Q: What is the target?

A: It is LOG4, a probable cytokinin riboside 5'-monophosphate phosphoribohydrolase from rice, Oryza sativa subsp. japonica. The site is a patch of helices and adjoining loops with both charged and nonpolar side chains.

Q: The binder is a 122-residue nanobody, and both chains are numbered sequentially, without an antibody numbering scheme.

Target: MDANHDKVVESGSRGGRGPVRTICVFCGSRRGNRPSFSAAALDLGKQLVERELDLVYGGGSGGLMGLVSKTVHDGGRHVLGVIPSALLPEEVSGETLGEAKVVRDMHERKSEMAKHADAFIALPGGYGTIEELLEIIAWAQLGIHNKPVGLLNVDGYYNNLLSLFDKGVEEGFIDAAARNIFVLADNAGELLTKLTEAAAAAAAAVEGGDGDQVDGEATAAAAGLKRKRS

Starting binder: EVKLVESGGGLVQPGGSLRLSCAASGFTFSNYPMAWYRQTPGKQRDLVADIISEDFIEYGDSVKGRFTISRDNTKNTVYLQMNSLKPEDTAVYYCTANNFFASRDEKPTISWGQGTQVTVSS

Here is the predicted structure of the unmutated complex.
């Protein structure tokens, strides 16, 4: 008999029980020209399922977006696609996987995706993916959010972007602290571990900060105050 | 040992057709995403087509509508039917297998065939 119907028995280091429950993924609308890109997208989807994590993404059915969303959806996790109304005919060519939310424009799309996410991951992609990545990094720098940001550097795809960031630090346009806003890995498992550890550490610091503060309902409003500067 | 062997390449006139085959061994074929990539002299490889499952296929823009990828799990073979061939389709065509089901602690690995030459000349 299953006495605890809402309870999930945990063993090991699965991330579905921490402060990170939903990952927003930015990625290309095409497969790209290396099988390693598709492999990384499929692996990320597999890792999200194994860690009991849900997905928010741009809602497209093709490219790396399609690979991640199908893998997560077929694995029984919640998938939310956020699609600007003007892009519906171009990005969706069939039944929408999981839940779809149609928004008015690209600004609302990014705001809505960020609202639902506890952490962000960028896979390889074109200008749209890079724009989304840079915006979420800049939002973290400005304190608009304090959610973890991860960059999955598949097969060195982002090496030149990282070199540009390092040059920005050298030339004084990027603070050394801002250069460390995102975590980096070349595989999905390692990246997710870094993201969930960063989020868990921030949550633990808030709960253990004053020692006497046990109030679960204030957690969302205090998320900006949970960041550890150490 | 994962092994991929391409065949079916050759010389063909513009507008012609070829069918490439990739025979796979050394793994559970039905679980692996398969793909065709091509290498044009002096250029980077580009995706021709991939097949994650029979219902989940994507084509490169330049071949969409002319090429068809398929797989036969009973023969452990992936195919590329190439119709309406153009001189710009001249390349070495490579079959790949993506070990999507690698163990939890291992990265996915990519296996490549040796390639088969396709030449389209007027």
């Amino acid at each position: 008999m299953d006495a605890n119907h809402d309870k999930v028995v945990e063993s090991g280091s699965r991330g579905g029980r921490g402060p990170v429950r939903t990952i927003c993924v930015f990625c290309g609308s095409r497969r790209g020209n290396r099988p390693s890109f598709s492999a990384a997208a499929l692996d990320l989807g597999k890792q999200l399922v194994e860690r009991e994590l849900d997905l928010v993404y741009g809602g497209g059915s093709g490219g790396l977006m399609g690979l991640v969303s199908k893998t997560v959806h077929d694995g029984g996790r919640h998938v939310l696609g956020v699609i600007p109304s003007a892009l519906l005919p171009e990005e969706v060519s069939g039944e929408t996987l999981g839940e779809a939310k149609v928004v008015r424009d690209m600004h609302e799309r990014k705001s809505e995706m960020a609202k639902h996410a506890d952490a962000f991951i960028a896979l390889p992609g074109g200008y749209g993916t890079i724009e989304e990545l840079l915006e979420i990094i800049a939002w973290a720098q400005l304190g608009i959010h304090n959610k973890p940001v991860g960059l999955l550097n598949v097969d060195g795809y982002y090496n030149n972007l990282l070199s540009l960031f390092d040059k920005g630090v050298e030339e004084g346009f990027i603070d050394a602290a801002a250069r460390n806003i995102f975590v980096l890995a070349d595989n999905a498992g390692e990246l997710l571990t870094k993201l969930t550890e960063a989020a868990a550490a921030a949550a633990a610091a808030v709960e253990g900060g004053d020692g006497d503060q046990v109030d679960g309902e204030a957690t969302a409003a205090a998320a900006g105050l949970k960041r550890k500067r150490s | 040992e994962v092994k991929l062997v391409e065949s079916g390449g050759g010389l063909v006139q513009p507008g012609g057709s070829l069918r490439l085959s990739c025979a796979a061994s050394g793994f559970t074929f039905s679980n692996y995403p398969m793909a065709w990539y091509r290498q044009t002299p002096g250029k980077q490889r580009d995706l021709v087509a991939d097949i994650i499952s029979e219902d989940f296929i994507e084509y490169g823009d330049s071949v969409k509508g002319r090429f068809t990828i398929s797989r036969d799990n009973t023969k452990n073979t992936v195919y590329l039917q190439m119709n309406s061939l153009k001189p710009e389709d001249t390349a070495v065509y490579y079959c790949t297998a993506n070990n999507f089901f690698a163990s939890r602690d291992e990265k996915p690995t990519i296996s490549w065939g040796q390639g088969t030459q396709v030449t389209v000349s007027s």

How do they meet?

A: The binder's framework and CDR2 cover the target from Arg30 to Pro35. CDR2 also reaches the target helix bearing Leu67 and Lys70, while CDR1 and CDR3 meet the one bearing Ala39, Leu42 and Lys46. All structures and binding effects here are computed predictions, not laboratory measurements.

Q: Each round starts from the best design so far. Is p.Ile110Val in the binder worth making?

A: Probably, yes: a gain in binding is predicted, and Val110 is carried forward. This CDR3 position rests against target Pro35 with either side chain. Valine is one carbon smaller and still suits the nonpolar proline ring, but the contacts do not explain its advantage.

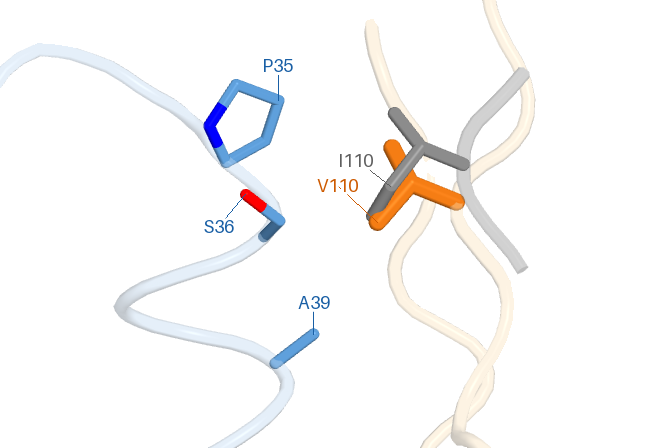
The p.Ile110Val replacement, with the old side chain in gray, the new one in orange, and target Pro35, Ser36 and Ala39 in blue. Dashes in these pictures mark polar contacts in a single prediction; the text goes by what most predictions agree on, which may be fewer bonds.

Q: Does the p.Arg104Glu variant bind more tightly than the best design so far?

A: No, it is predicted to bind far less tightly, so arginine stays. In CDR3, Arg104 lies against target Gln47 and Arg51 and forms a backbone hydrogen bond to Gln47. Reversing its charge might look attractive beside the positive Arg51, yet glutamate finds no lasting contact with the target. Nearby, hydrogen bonding to target Lys46 passes from binder Ala102 to Ser103. The lost contacts probably outweigh any relief of repulsion.

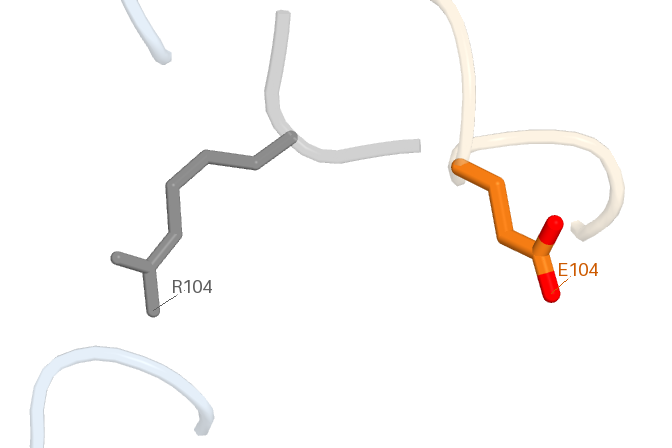
The p.Arg104Glu replacement, with the old binder laid onto the new pose and no target residue near enough to draw.

Q: Would you expect p.Arg104Ala to improve, impair or maintain binding?

A: It is predicted to impair binding, and Arg104 again stays. Alanine only grazes target Lys46, Gln47 and Glu50. Elsewhere, binder Asn98 gains a hydrogen bond to the backbone of target Pro35, while binder Pro33 leaves target Leu42. Removing the positive charge does not help here either, perhaps because a methyl group cannot cover the surface that arginine does.

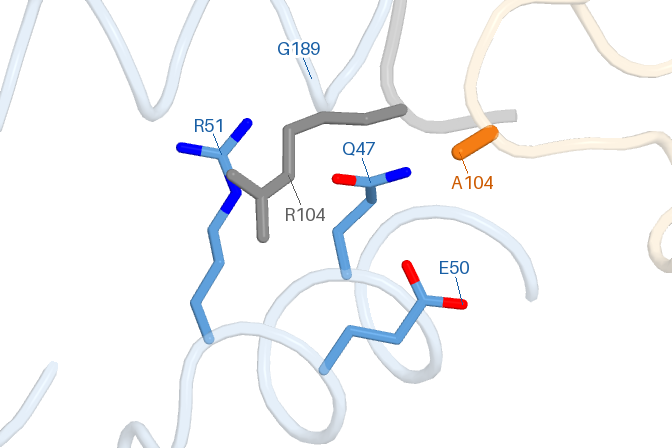
The p.Arg104Ala replacement beside target Gln47, Glu50, Arg51 and Gly189.

Q: Does p.Phe100Lys weaken the interaction?

A: Yes, the predicted interaction is much weaker, so Phe100 is kept. Its ring extends from CDR3 onto target Leu42, Asp43 and Lys46. The lysine variant cannot be placed reliably, leaving no trustworthy new contacts to compare. Plausibly, a flexible, charged side chain is a poor substitute for a ring lying on leucine and the hydrocarbon stem of Lys46, even with an aspartate nearby.

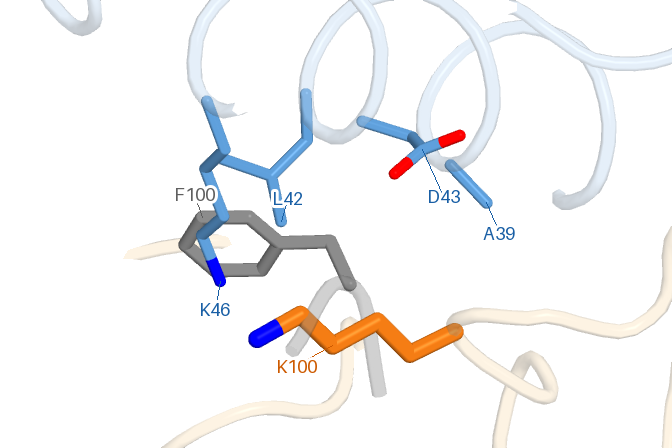
The p.Phe100Lys replacement with target Ala39, Leu42, Asp43 and Lys46.

Q: How would you characterise the impact of p.Pro33Tyr + p.Phe56Trp + p.Phe100Gln on the bound state?

A: The modelled bound state is about as stable as before, and the set is not adopted. In CDR1, Tyr33 keeps proline's contact with target Leu42 and adds packing on Ala39, with a hydrogen bond to its backbone. In CDR2, Trp56 retains target Leu67 and Lys70 but trades Gly66 for Leu42. Binder Gln100 gives up target Leu42 and Asp43, while touching Lys46 and forming a backbone hydrogen bond to it.

Other contacts shift too, with binder Ile52 losing target Leu67. Gains may offset losses, but this round cannot separate the replacements.

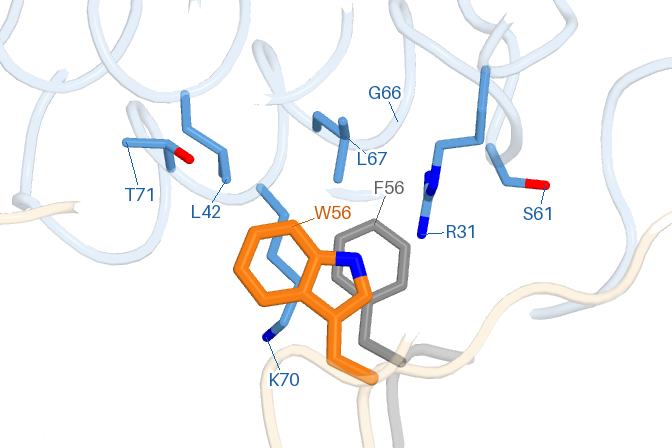
The p.Phe56Trp replacement among target Arg31, Leu42, Ser61, Gly66, Leu67, Lys70 and Thr71.

Q: If p.Glu58Tyr + p.Pro108Tyr were made, would binding suffer?

A: No, it is predicted to hold steady, and the best design so far stands. In CDR2, Glu58 forms a salt bridge with target Arg31 and hydrogen bonds to the backbones of Arg31 and Gly63. Tyrosine keeps only the packing against Arg31. In CDR3, Tyr108 retains proline's contacts with target Ala39 and Asp43, reaches Ala40 and Asn187, and hydrogen bonds to Asp43 and the backbone of Ala188. Its broader footprint may pay for the lost charge pairing, though neither replacement is tested alone.

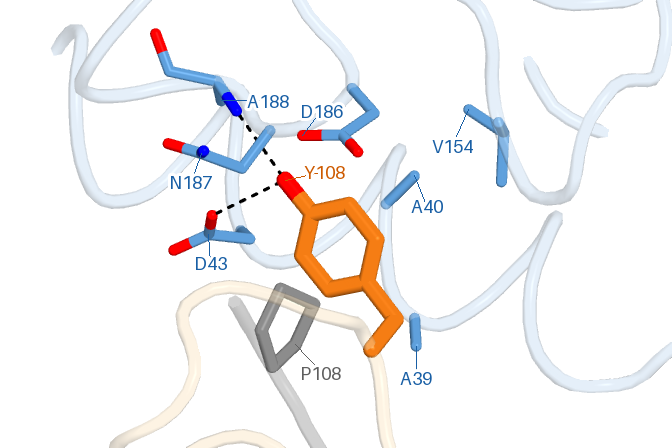
The p.Pro108Tyr replacement with target Ala39, Ala40, Asp43, Val154, Asp186, Asn187 and Ala188.

Q: What about p.Ser103Asn + p.Arg104His? Is that worth it?

A: Probably not: binding is predicted to fall sharply, and neither is kept. Binder position 103 only brushes target Gln47 either way. His104 preserves the backbone hydrogen bond to Gln47, leaves target Arg51, and hydrogen bonds to target Glu50 and, backbone to backbone, Gly189. Those local contacts do not explain the fall. Losses elsewhere may contribute, including the salt bridge from binder Asp61 to target Arg30, but neither replacement can be singled out.

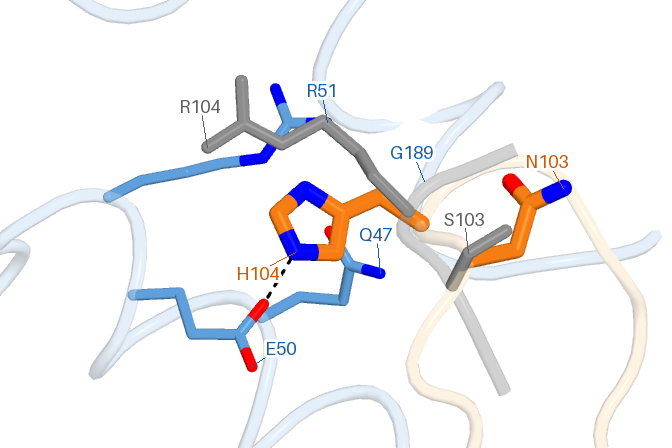
The p.Ser103Asn + p.Arg104His replacements near target Gln47, Glu50, Arg51 and Gly189.

Q: Does the p.Ser53Gln variant hold the target more tightly than the best design so far?

A: Yes, more tightly in the prediction, and Gln53 joins Val110. Serine at this CDR2 position just skims target Lys70, while glutamine lightly touches both Lys70 and Asp74. A longer polar side chain may suit these charged neighbours, although such faint contacts are only a partial explanation.

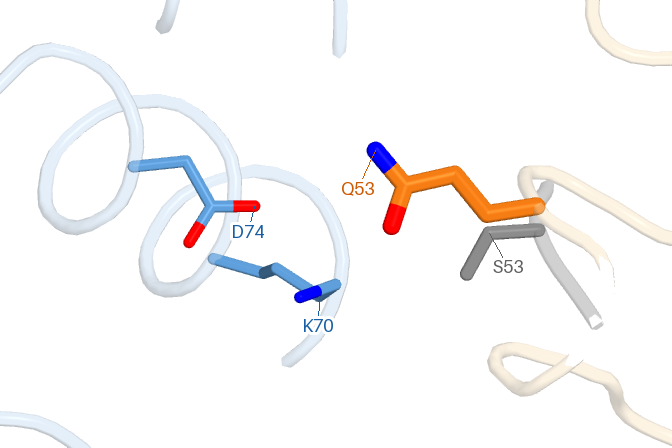
The p.Ser53Gln replacement beside target Lys70 and Asp74.

Q: Is p.Ile52Leu + p.Asn98Ile likely to improve, impair or maintain binding?

A: It is expected to improve binding, and both are carried forward. In CDR2, Ile52 touches target Leu42 and Leu67, whereas leucine touches only Leu67. In CDR3, Asn98 meets target Ala39, whereas isoleucine spreads across Ser38, Ala39 and Leu42. More nonpolar coverage of that helix may be the benefit, but the gain belongs to the pair. It comes despite binder Phe56 losing target Leu67, and binder Phe100 losing target Asp43 and a backbone hydrogen bond to Lys46.

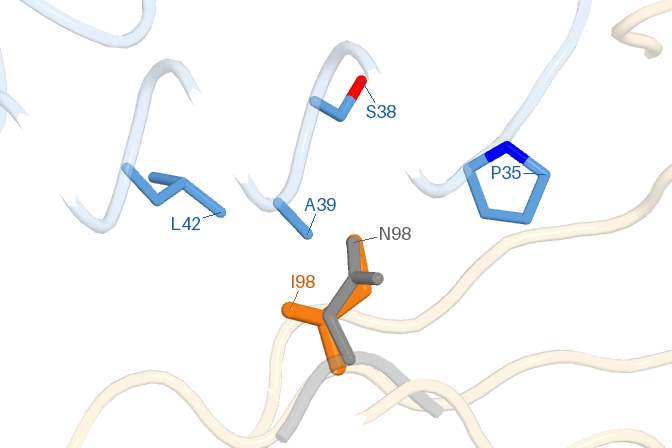
The p.Asn98Ile replacement with target Pro35, Ser38, Ala39 and Leu42.

Q: Does p.Lys107Arg weaken the interaction?

A: No, the predicted interaction is essentially unaffected, so Lys107 stays in CDR3. Both side chains lie against target Asn187, and arginine adds a salt bridge with target Asp186. Charge pairs on a protein surface often yield little because they compete with water, which may apply here.

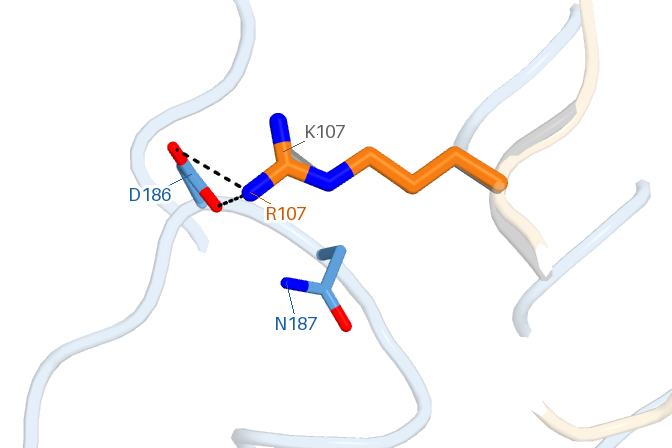
The p.Lys107Arg replacement beside target Asp186 and Asn187.

Q: What does p.Gln53Tyr do to the bound state?

A: Its computed stability is about the same, and Gln53 remains. In the best design so far, glutamine now hydrogen bonds to target Lys70, and tyrosine substitutes packing against that residue. Lysine offers both a charged tip and a hydrocarbon stem, so either way of meeting it may serve.

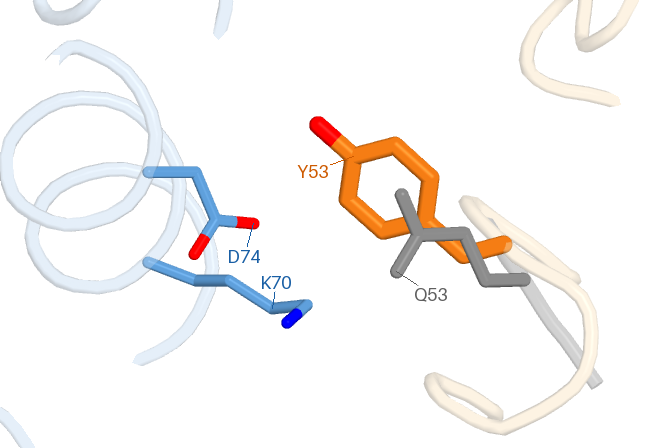
The p.Gln53Tyr replacement with target Lys70 and Asp74.

Q: Would binding suffer with p.Lys107Thr?

A: No, it is expected to hold steady, and threonine is not adopted. Lysine's packing on target Asn187 gives way to glancing contacts with Asp43 and Asn187. Elsewhere, binder Arg104 gains a salt bridge with target Glu50, and binder Pro108 loses target Ala39. Together with the arginine round, this suggests that position 107 needs neither length nor positive charge.

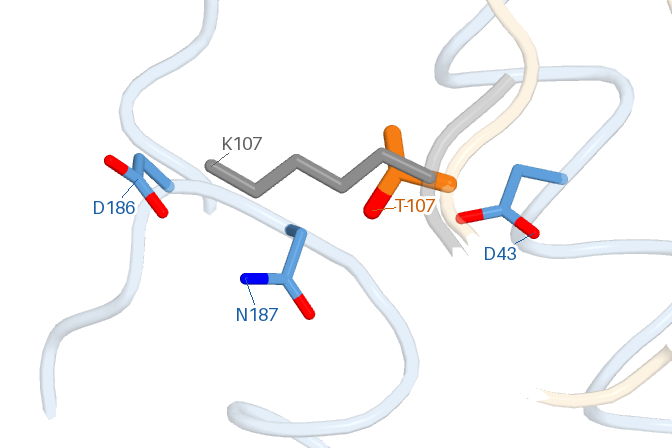
The p.Lys107Thr replacement near target Asp43, Asp186 and Asn187.

Q: Is p.Arg104Tyr worth making?

A: Not for binding, as no real change is expected, so Arg104 stays. Tyrosine keeps the backbone hydrogen bond to target Gln47 and leans on Glu50 instead of Arg51. Positive charge therefore seems dispensable. A large side chain that stays against the target may matter more, which would fit the poorer predictions for alanine and glutamate. The histidine pair warns that keeping the Gln47 bond is no guarantee.

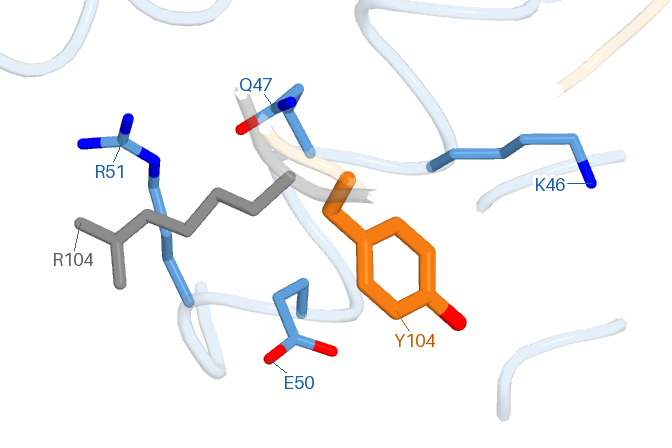
The p.Arg104Tyr replacement with target Lys46, Gln47, Glu50 and Arg51.

Q: Does p.Pro33Leu + p.Ala102Leu + p.Val110Ile give tighter binding than the best design so far?

A: Yes, slightly tighter in the prediction, and all three are kept. Binder Leu33 sits against target Leu42, as proline does. Binder Leu102 loses alanine's backbone hydrogen bond to target Lys46 and only grazes Lys46 and Glu50. Binder Ile110 extends valine's contact with target Pro35 to Ser36 and Ala39, while binder Ile98 shifts from target Leu42 to Pro35.

The wider packing may help, but no replacement is isolated. Since valine is favored at 110 in the first round, isoleucine either benefits from its new neighbours or is simply carried along by the other changes.

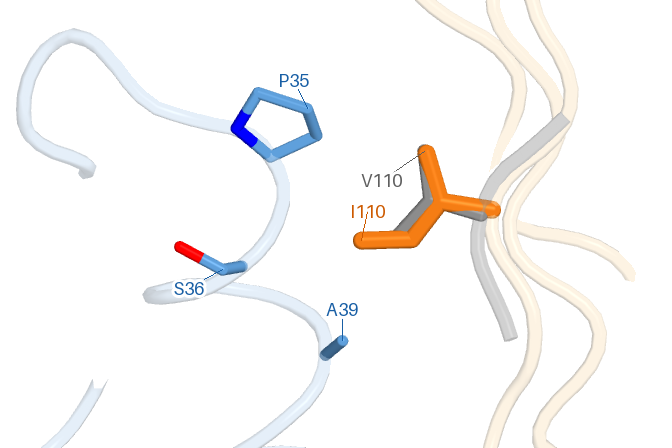
The p.Val110Ile replacement beside target Pro35, Ser36 and Ala39.

Q: Which design comes out best overall?

A: The one from that round, which is predicted to bind far better than the start. It differs by p.Pro33Leu + p.Ile52Leu + p.Ser53Gln + p.Asn98Ile + p.Ala102Leu, with position 110 back at isoleucine.

Final binder: EVKLVESGGGLVQPGGSLRLSCAASGFTFSNYLMAWYRQTPGKQRDLVADILQEDFIEYGDSVKGRFTISRDNTKNTVYLQMNSLKPEDTAVYYCTAINFFLSRDEKPTISWGQGTQVTVSS

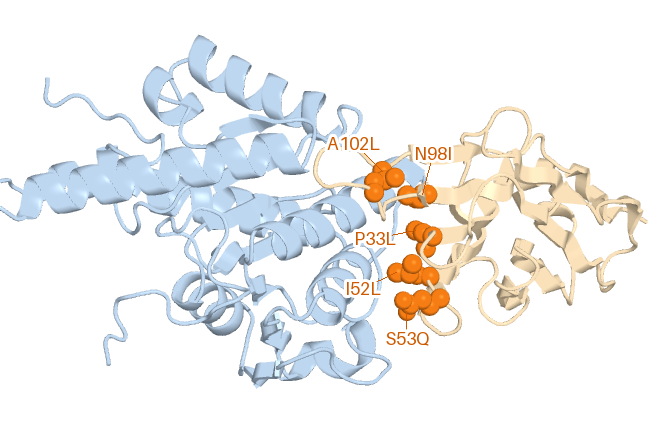
The whole final complex, with the target in pale blue, the binder in pale orange and the side chains that differ from the start as orange spheres.

Q: So what does this target want from a binder?

A: The predictions favor nonpolar coverage of the target helix from Pro35 to Leu42, supplied by binder Leu33, Ile98, Phe100, Pro108, Trp112 and valine or isoleucine at 110. Beside it, binder Asp50 and Glu58 pair with target Arg31, and binder Asp61 with target Arg30, while binder Tyr37 and Leu47 rest on the same loop. None of those loop contacts is tested alone.

They also favor glutamine or tyrosine at binder position 53, reaching target Lys70, and arginine or tyrosine at binder 104, near target Gln47 and Glu50. Binder position 107 accepts lysine, arginine or threonine. They argue against lysine at 100, alanine or glutamate at 104, and Asn103 combined with His104, and against assuming that an extra salt bridge or hydrogen bond will improve predicted binding.